A phenylalanine stands out from a β-strand of the target, flanked by leucine and isoleucine side chains and a rim of glutamines and glutamates. The target is a HypC/HybG/HupF family hydrogenase formation chaperone from a Candidatus Woesearchaeota archaeon, possibly one domain of it. All structures and binding outcomes here come from computed models, not measurements.

Target: MCLAIPGKVVKVEKGFATIDYSGEQRKASTELVDVDAGDYVIVQAQFIIQKIPEKEAIEAIKVWQDKK

Starting 93-residue minibinder: SEAKELILNIIRMIREGSPYGPAEHLYLPPFSPPESREALEAFANGEIGPEEAVRRLIRYMSDRDLRRLARFLSFFDDPEAREAAALIERYLQ

Computed backbone of the complex, before any changes:
Amino acid sequence: MCLAIPGKVVKVEKGFATIDYSGEQRKASTELVDVDAGDYVIVQAQFIIQKIPEKEAIEAIKVWQDKK
Amino acid sequence: SEAKELILNIIRMIREGSPYGPAEHLYLPPFSPPESREALEAFANGEIGPEEAVRRLIRYMSDRDLRRLARFLSFFDDPEAREAAALIERYLQ
Repeated sequence: MCLAIPGKVVKVEKGFATIDYSGEQRKASTELVDVDAGDYVIVQAQFIIQKIPEKEAIEAIKVWQDKK
Repeated sequence: SEAKELILNIIRMIREGSPYGPAEHLYLPPFSPPESREALEAFANGEIGPEEAVRRLIRYMSDRDLRRLARFLSFFDDPEAREAAALIERYLQ
């Protein structure tokens, strides 16, 4: 629950985004942060709290995958 | 409460940055005005109640961002957060 990896926004609906985590999709609220499809994000407590640049997101995802 | 903990974490990230990027990439519209952050921090720390918090927030936030903040606050099972959300909704009527 406290291990937050970046996810990629697949689509944005009214108040929620669908976020892809390496093929597994989850929803999170966009009430705190405006996002677009293709953005990389950090989620806490079912809310998007940060957008991160693609380069940083890809590097973070690689680190998580290697440390499994 | 989970709501108040998240509020404080967001404020800390804005001040100090996050492990996933520098502070300049942090844009959360309900937290963008410094006066809104001060009110939310005081509320989350228990320094002011929901009525005082909302009175301060409505001075500096757009109706759109207030509506979003109310939805965020009402998501959690925290009586003070829910009261603040209800007060915002009453103002927006």

Mutations are always in the binder. Each trial is compared with the parent sequence, the best design up to that point.

## Trial 1

With Asn9Gly+Ser18Met+Arg64Val, predicted binding goes down. In the parent, Asn9 in helix 1 hydrogen-bonds to target Gln44, loop residue Ser18 does the same to target Gln50, and Arg64 in helix 4 grazes target Asp34. The variant cannot be placed reliably, but losing two polar partners for the glutamines is a plausible cost.

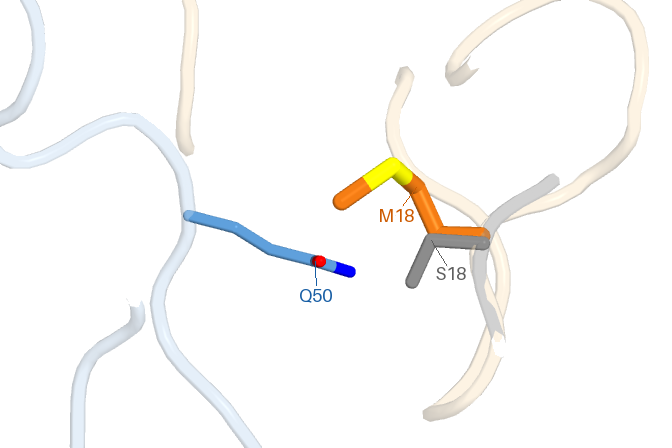
Ser18Met beside target Gln50, with the old side chain gray, the new one orange and the target blue. Throughout, dashed lines are the polar contacts of just the one model drawn; the text goes by what most predictions agree on, which may be fewer bonds.

## Trial 2

Phe31Lys+Phe72Tyr is predicted to give a looser binder than the parent sequence. Loop residue Phe31 only brushes target Leu32, while Phe72 in helix 4 rests against target Leu32 and Phe47. No dependable complex emerges. Adding a charge and a hydroxyl near this greasy patch may be unfavorable.

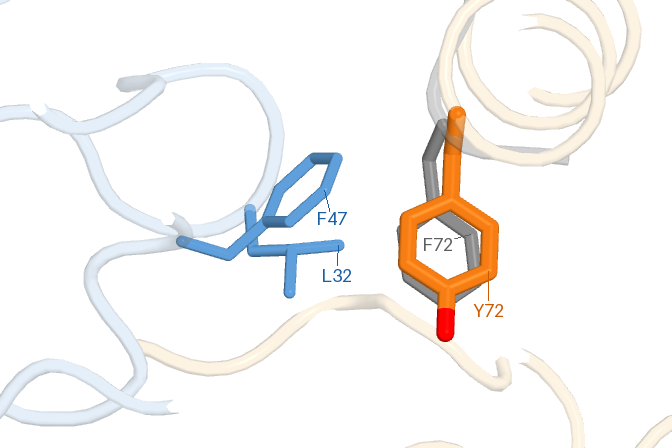
Phe72Tyr with target Leu32 and Phe47.

## Trial 3

Carrying Tyr20Val, the binder is impaired in predicted binding. From its loop, Tyr20 hydrogen-bonds to the backbone of target Ala4 and lies against target Ile42, Ile52 and Ala60. Valine keeps only the Ile42 contact, which suggests that this site needs tyrosine's reach, its hydroxyl, or both.

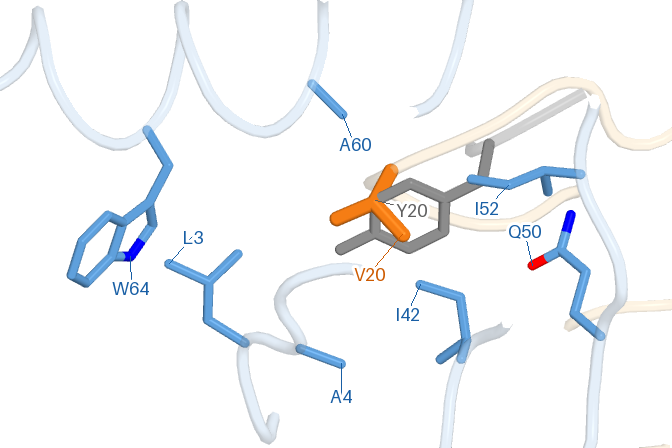
Tyr20Val among target Leu3, Ala4, Ile42, Gln50, Ile52, Ala60 and Trp64.

## Trial 4

Ile10Ala+Met13Pro+Pro30Glu makes the binder bind far worse in the prediction. Ile10 and Met13 in helix 1 both cover target Ile49, and loop residue Pro30 skims target Glu31 and Leu32. The new binding mode is unresolved. Alanine offers less nonpolar surface, proline can break the helix, and glutamate may repel target Glu31, so any of them could contribute.

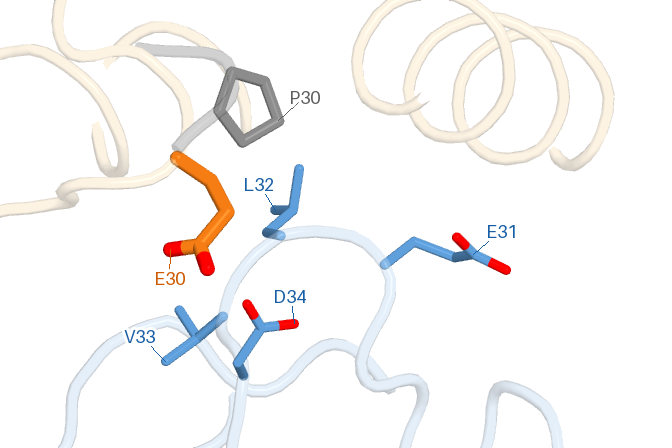
Pro30Glu, laid onto the parent's pose, near target Glu31, Leu32, Val33 and Asp34.

## Trial 5

With Glu5Asp+Glu24Lys, predicted binding goes up. Neither position 5 in helix 1 nor position 24 in the loop touches the target steadily, before or after, so contacts do not explain the gain. Both mutations enter the parent sequence.

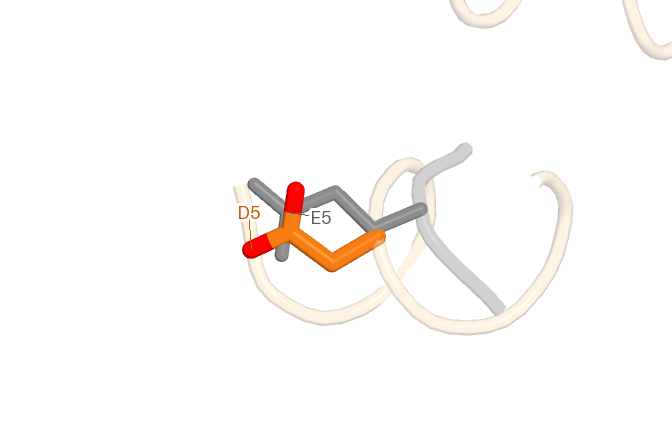
Glu5Asp, with no target residue close enough to draw.

## Trial 6

Leu28Pro+Pro30Tyr is expected to bind more loosely than the parent sequence. Loop residue Leu28 spans target Leu32, Val33 and Ile49, whereas proline reaches only Leu32. Tyr30 meets target Glu31 and Leu32 as lightly as proline does. New contacts from binder Gly21, Leu26 and Arg68, to target Gln50, Ile49 and Glu31 respectively, apparently do not compensate.

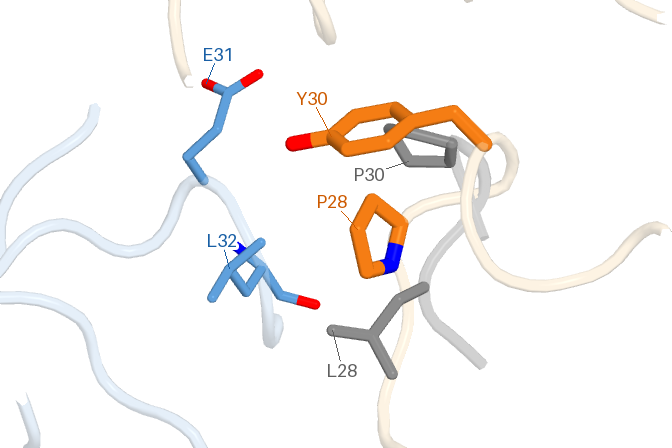
Leu28Pro+Pro30Tyr near target Glu31 and Leu32, with the old binder laid onto the new pose.

## Trial 7

Carrying Leu28Pro+Pro30Tyr+Asp65Asn, the binder has weaker predicted binding than its parent. Pro28 again keeps only target Leu32, which Tyr30 now also presses against. Position 65 in helix 4 has no lasting contact as either residue. Binder Leu26 leaves target Gln50 and binder Phe76 leaves target Ala45, so thinner packing may be the cause.

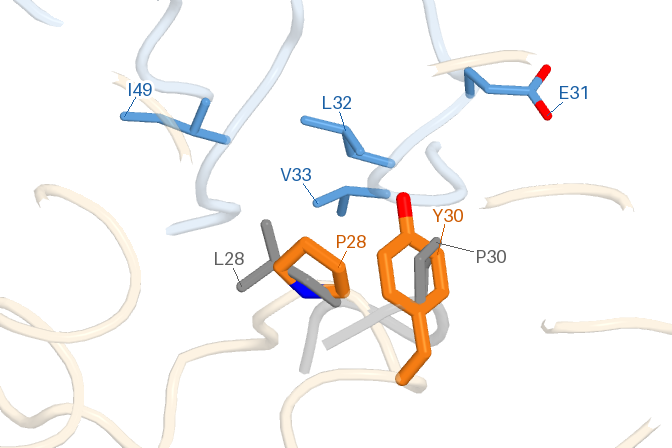
Leu28Pro+Pro30Tyr with target Glu31, Leu32, Val33 and Ile49.

## Trial 8

Ser18Asn+Arg68Lys+Arg71Ser makes the binder a far worse predicted partner for the target. Ser18 bonds to target Gln50. In helix 4, Arg68 hydrogen-bonds to the backbone of target Thr30 and Glu31 and pairs with target Asp34, while Arg71 forms a salt bridge with target Glu31. The variant has no trustworthy pose. Lysine lacks arginine's fan of hydrogen-bond donors and serine has no charge, so the hold on this acidic loop may suffer.

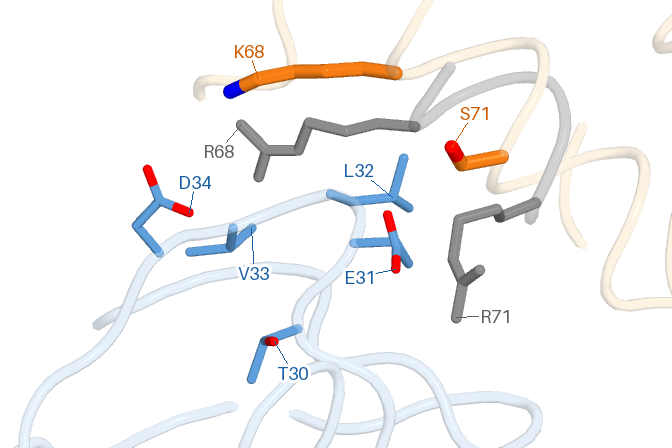
Arg68Lys+Arg71Ser facing target residues Thr30 through Asp34.

## Trial 9

With Tyr20Ser+Phe31Val+Phe75Asn, predicted binding drops sharply. In the current parent, Tyr20 contacts target Leu3, Ala4, Ile42 and Ile52, Phe31 grazes target Leu32, and Phe75 in helix 4 lies on target Gln46 and Phe47. The model finds no convincing arrangement. Removing three rings, two of them well engaged, probably strips away too much packing.

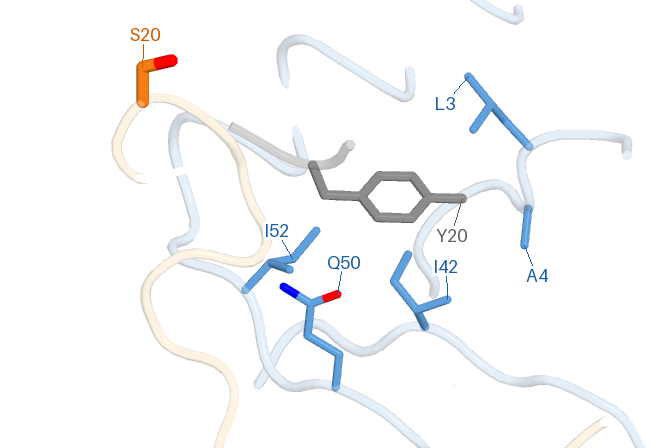
Tyr20Ser, laid onto the parent's pose, with target Leu3, Ala4, Ile42, Gln50 and Ile52.

## Trial 10

Ala23Leu+Pro30Asp+Phe72Ile is modelled as a looser binder than the parent sequence. Loop position 23 stays out of steady contact, and Asp30 gives up proline's light touch on target Glu31 and Leu32. Ile72 retains target Leu32 and Phe47 and adds Glu31. Binder Ile10 shifts from target Ile49 to Leu32, while binder Glu2 and Leu28 lose target Ala45 and Val33, respectively. An acid near target Glu31 or altered packing could be responsible.

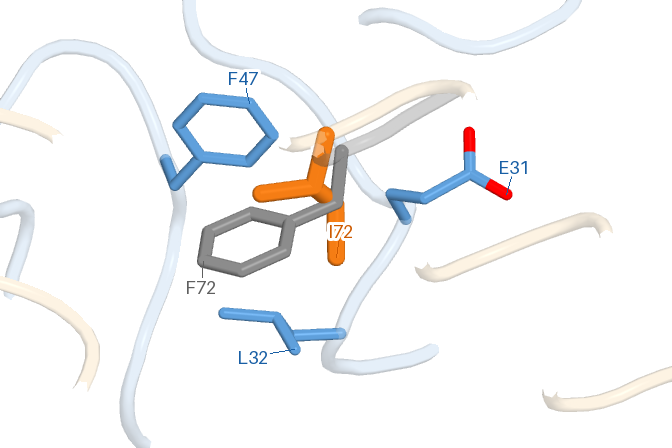
Phe72Ile with target Glu31, Leu32 and Phe47.

## Trial 11

Carrying Pro30Tyr alone, the binder is impaired in computed binding. The ring settles on target Leu32, which proline only skims, but binder Leu28 loses target Ile49 and binder Phe76 loses target Ala45. The local gain seems to cost packing elsewhere in this parent.

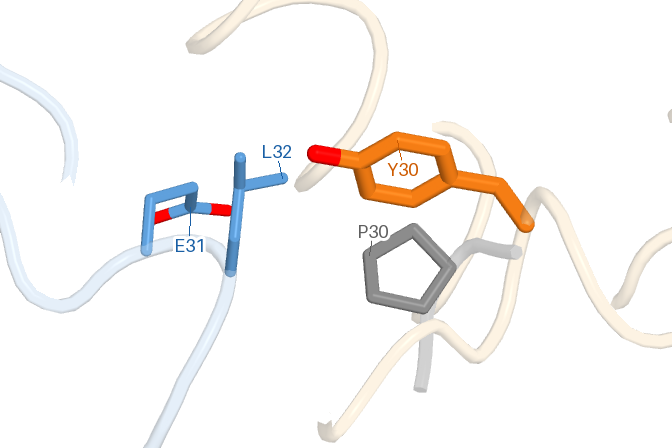
Pro30Tyr beside target Glu31 and Leu32.

## Trial 12

Pro30Tyr+Asp65Asn is predicted to make the binder bind worse. Tyr30 now hydrogen-bonds to target Glu31 and leans on target Leu32, while Asn65 makes no steady contact. Binder Arg68 gains a salt bridge to target Glu31, and binder Leu26 trades target Gln50 for Ile49. Binder Ile10 and Pro19 lose target Ile49 and Leu3, respectively, which may offset the new bonds.

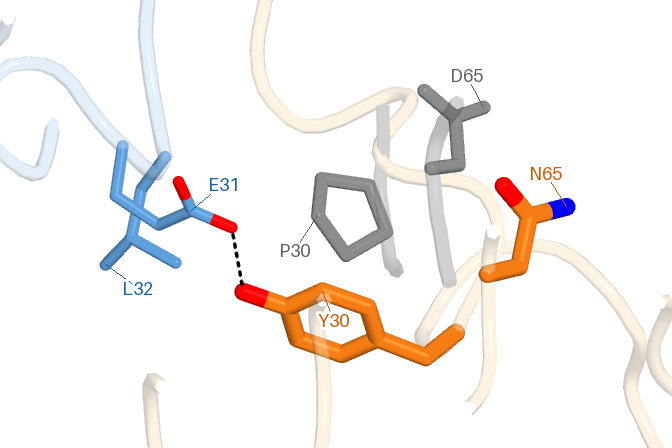
Pro30Tyr+Asp65Asn, with target Glu31 and Leu32 drawn.

## Trial 13

With Arg68Asn+Phe75Leu, predicted binding falls a long way, and the complex cannot be modelled with confidence. Asparagine is neutral and probably too short for Arg68's bonds to target Thr30, Glu31 and Asp34. Leucine lacks the flat face that Phe75 lays on target Gln46 and Phe47. The two effects cannot be separated.

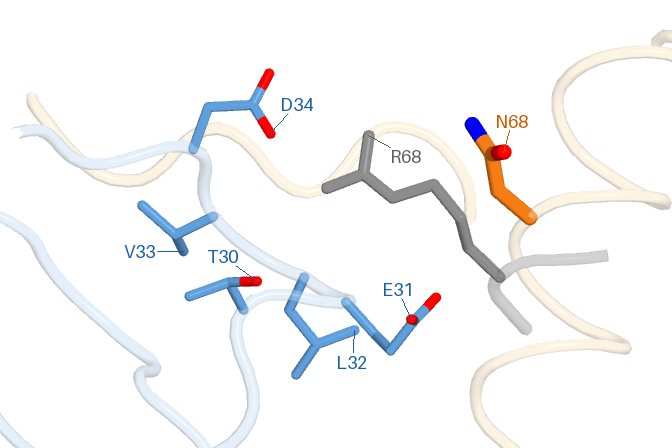
Arg68Asn facing target residues Thr30 through Asp34.

## Trial 14

Tyr27Arg+Leu28Pro+Pro30Tyr is predicted to bind more tightly than the parent sequence. In the loop, Tyr27 grazes target Leu32 and Val33, and arginine grazes just Leu32. Pro28 keeps only target Leu32, while Tyr30 both lies against and hydrogen-bonds to target Glu31. Binder Met13 and Gly21 gain target Gln50 as binder Leu26 loses it. Binder Ile10 moves from target Ile49 to Leu32, and binder Arg68 releases target Asp34.

Tyr27Arg is the only difference from trial 6, so it tips the result in this combination. Its own contacts do not show why, though it may reshape the loop or complement nearby target acids. All three mutations are carried forward.

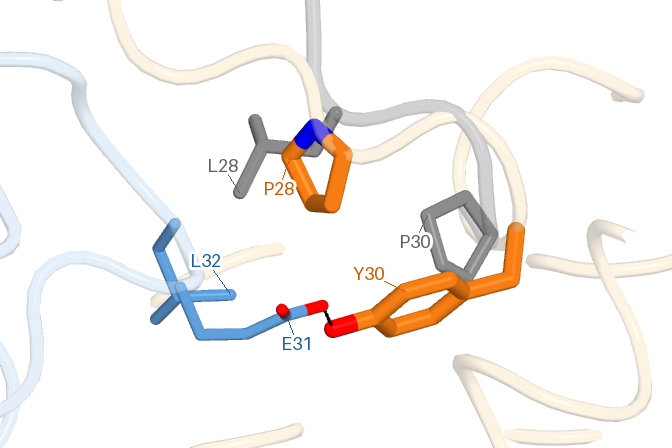
Leu28Pro+Pro30Tyr at target Glu31 and Leu32, with the old binder laid onto the new pose.

## Trial 15

Carrying Asp63Pro, the binder is improved in predicted binding. Neither residue has a steady target contact, so the effect is presumably indirect. Proline may stiffen the start of helix 4, and it also removes a negative charge. The mutation is kept.

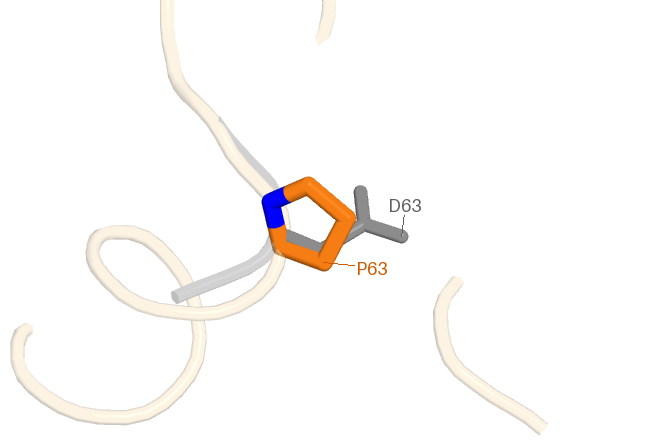
Asp63Pro, with no target residue near enough to show.

## Trial 16

Leu6Tyr+Pro22Arg+Leu26Ala makes the binder bind far worse in the model. In the parent, Leu6 in helix 1 fits against target Gln44, Ala45 and Phe47. In the loop, Pro22's backbone bonds to target Gln50, and Leu26 covers target Leu32, Val33 and Ile49. No reliable pose results. Tyrosine may crowd its site, arginine may loosen the loop, and alanine may leave a gap.

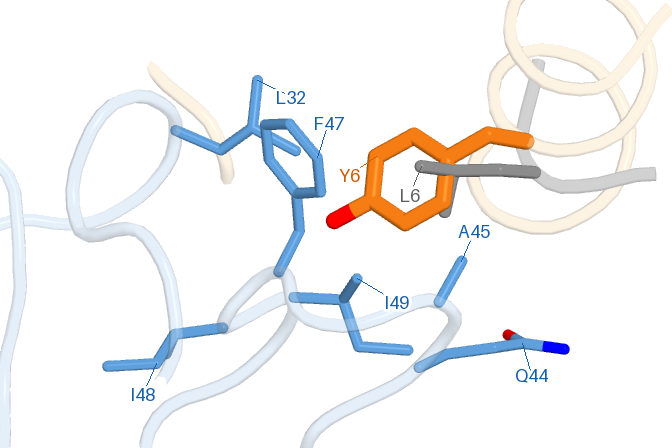
Leu6Tyr with target Leu32, Gln44, Ala45, Phe47, Ile48 and Ile49.

## The final design

The best design is that of trial 15, carrying Glu5Asp+Glu24Lys+Tyr27Arg+Leu28Pro+Pro30Tyr+Asp63Pro. It is predicted to bind far better than the start, with a confidently modelled interface.

Final sequence: SEAKDLILNIIRMIREGSPYGPAKHLRPPYFSPPESREALEAFANGEIGPEEAVRRLIRYMSPRDLRRLARFLSFFDDPEAREAAALIERYLQ

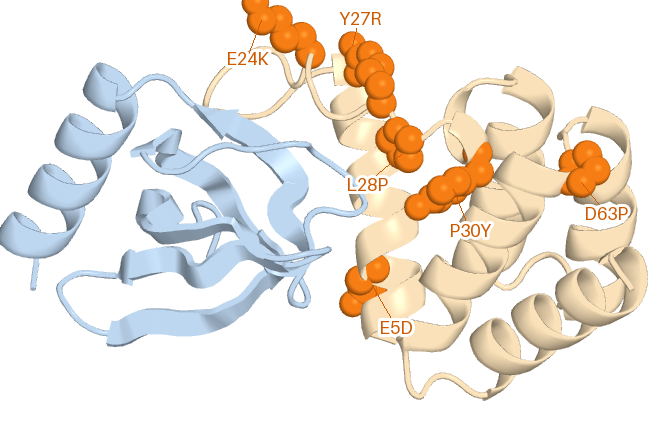
The final complex, with the target pale blue, the binder pale orange and the changed side chains as orange spheres.

## What the target wants

The predictions favor nonpolar cover for target Phe47, Leu32 and Ile49, supplied by binder Leu6, Ile10, Met13, Leu26, Phe72, Phe75 and Phe76. They favor tyrosine at binder position 20, reaching target Ile42 and Ile52 while bonding to the backbone of Ala4. Around the rim, binder Asn9 and Ser18 partner target Gln44 and Gln50, and binder Arg68 meets target Glu31. Most of these preferences are inferred from combined mutations.

The models argue against shrinking the aromatic residues, replacing Arg68, or putting proline within helix 1 or an acid at binder position 30. Tyr30 is favored only together with Arg27 and Pro28, so that loop is best judged as a unit. Positions without target contacts, such as 63, can also improve predicted binding.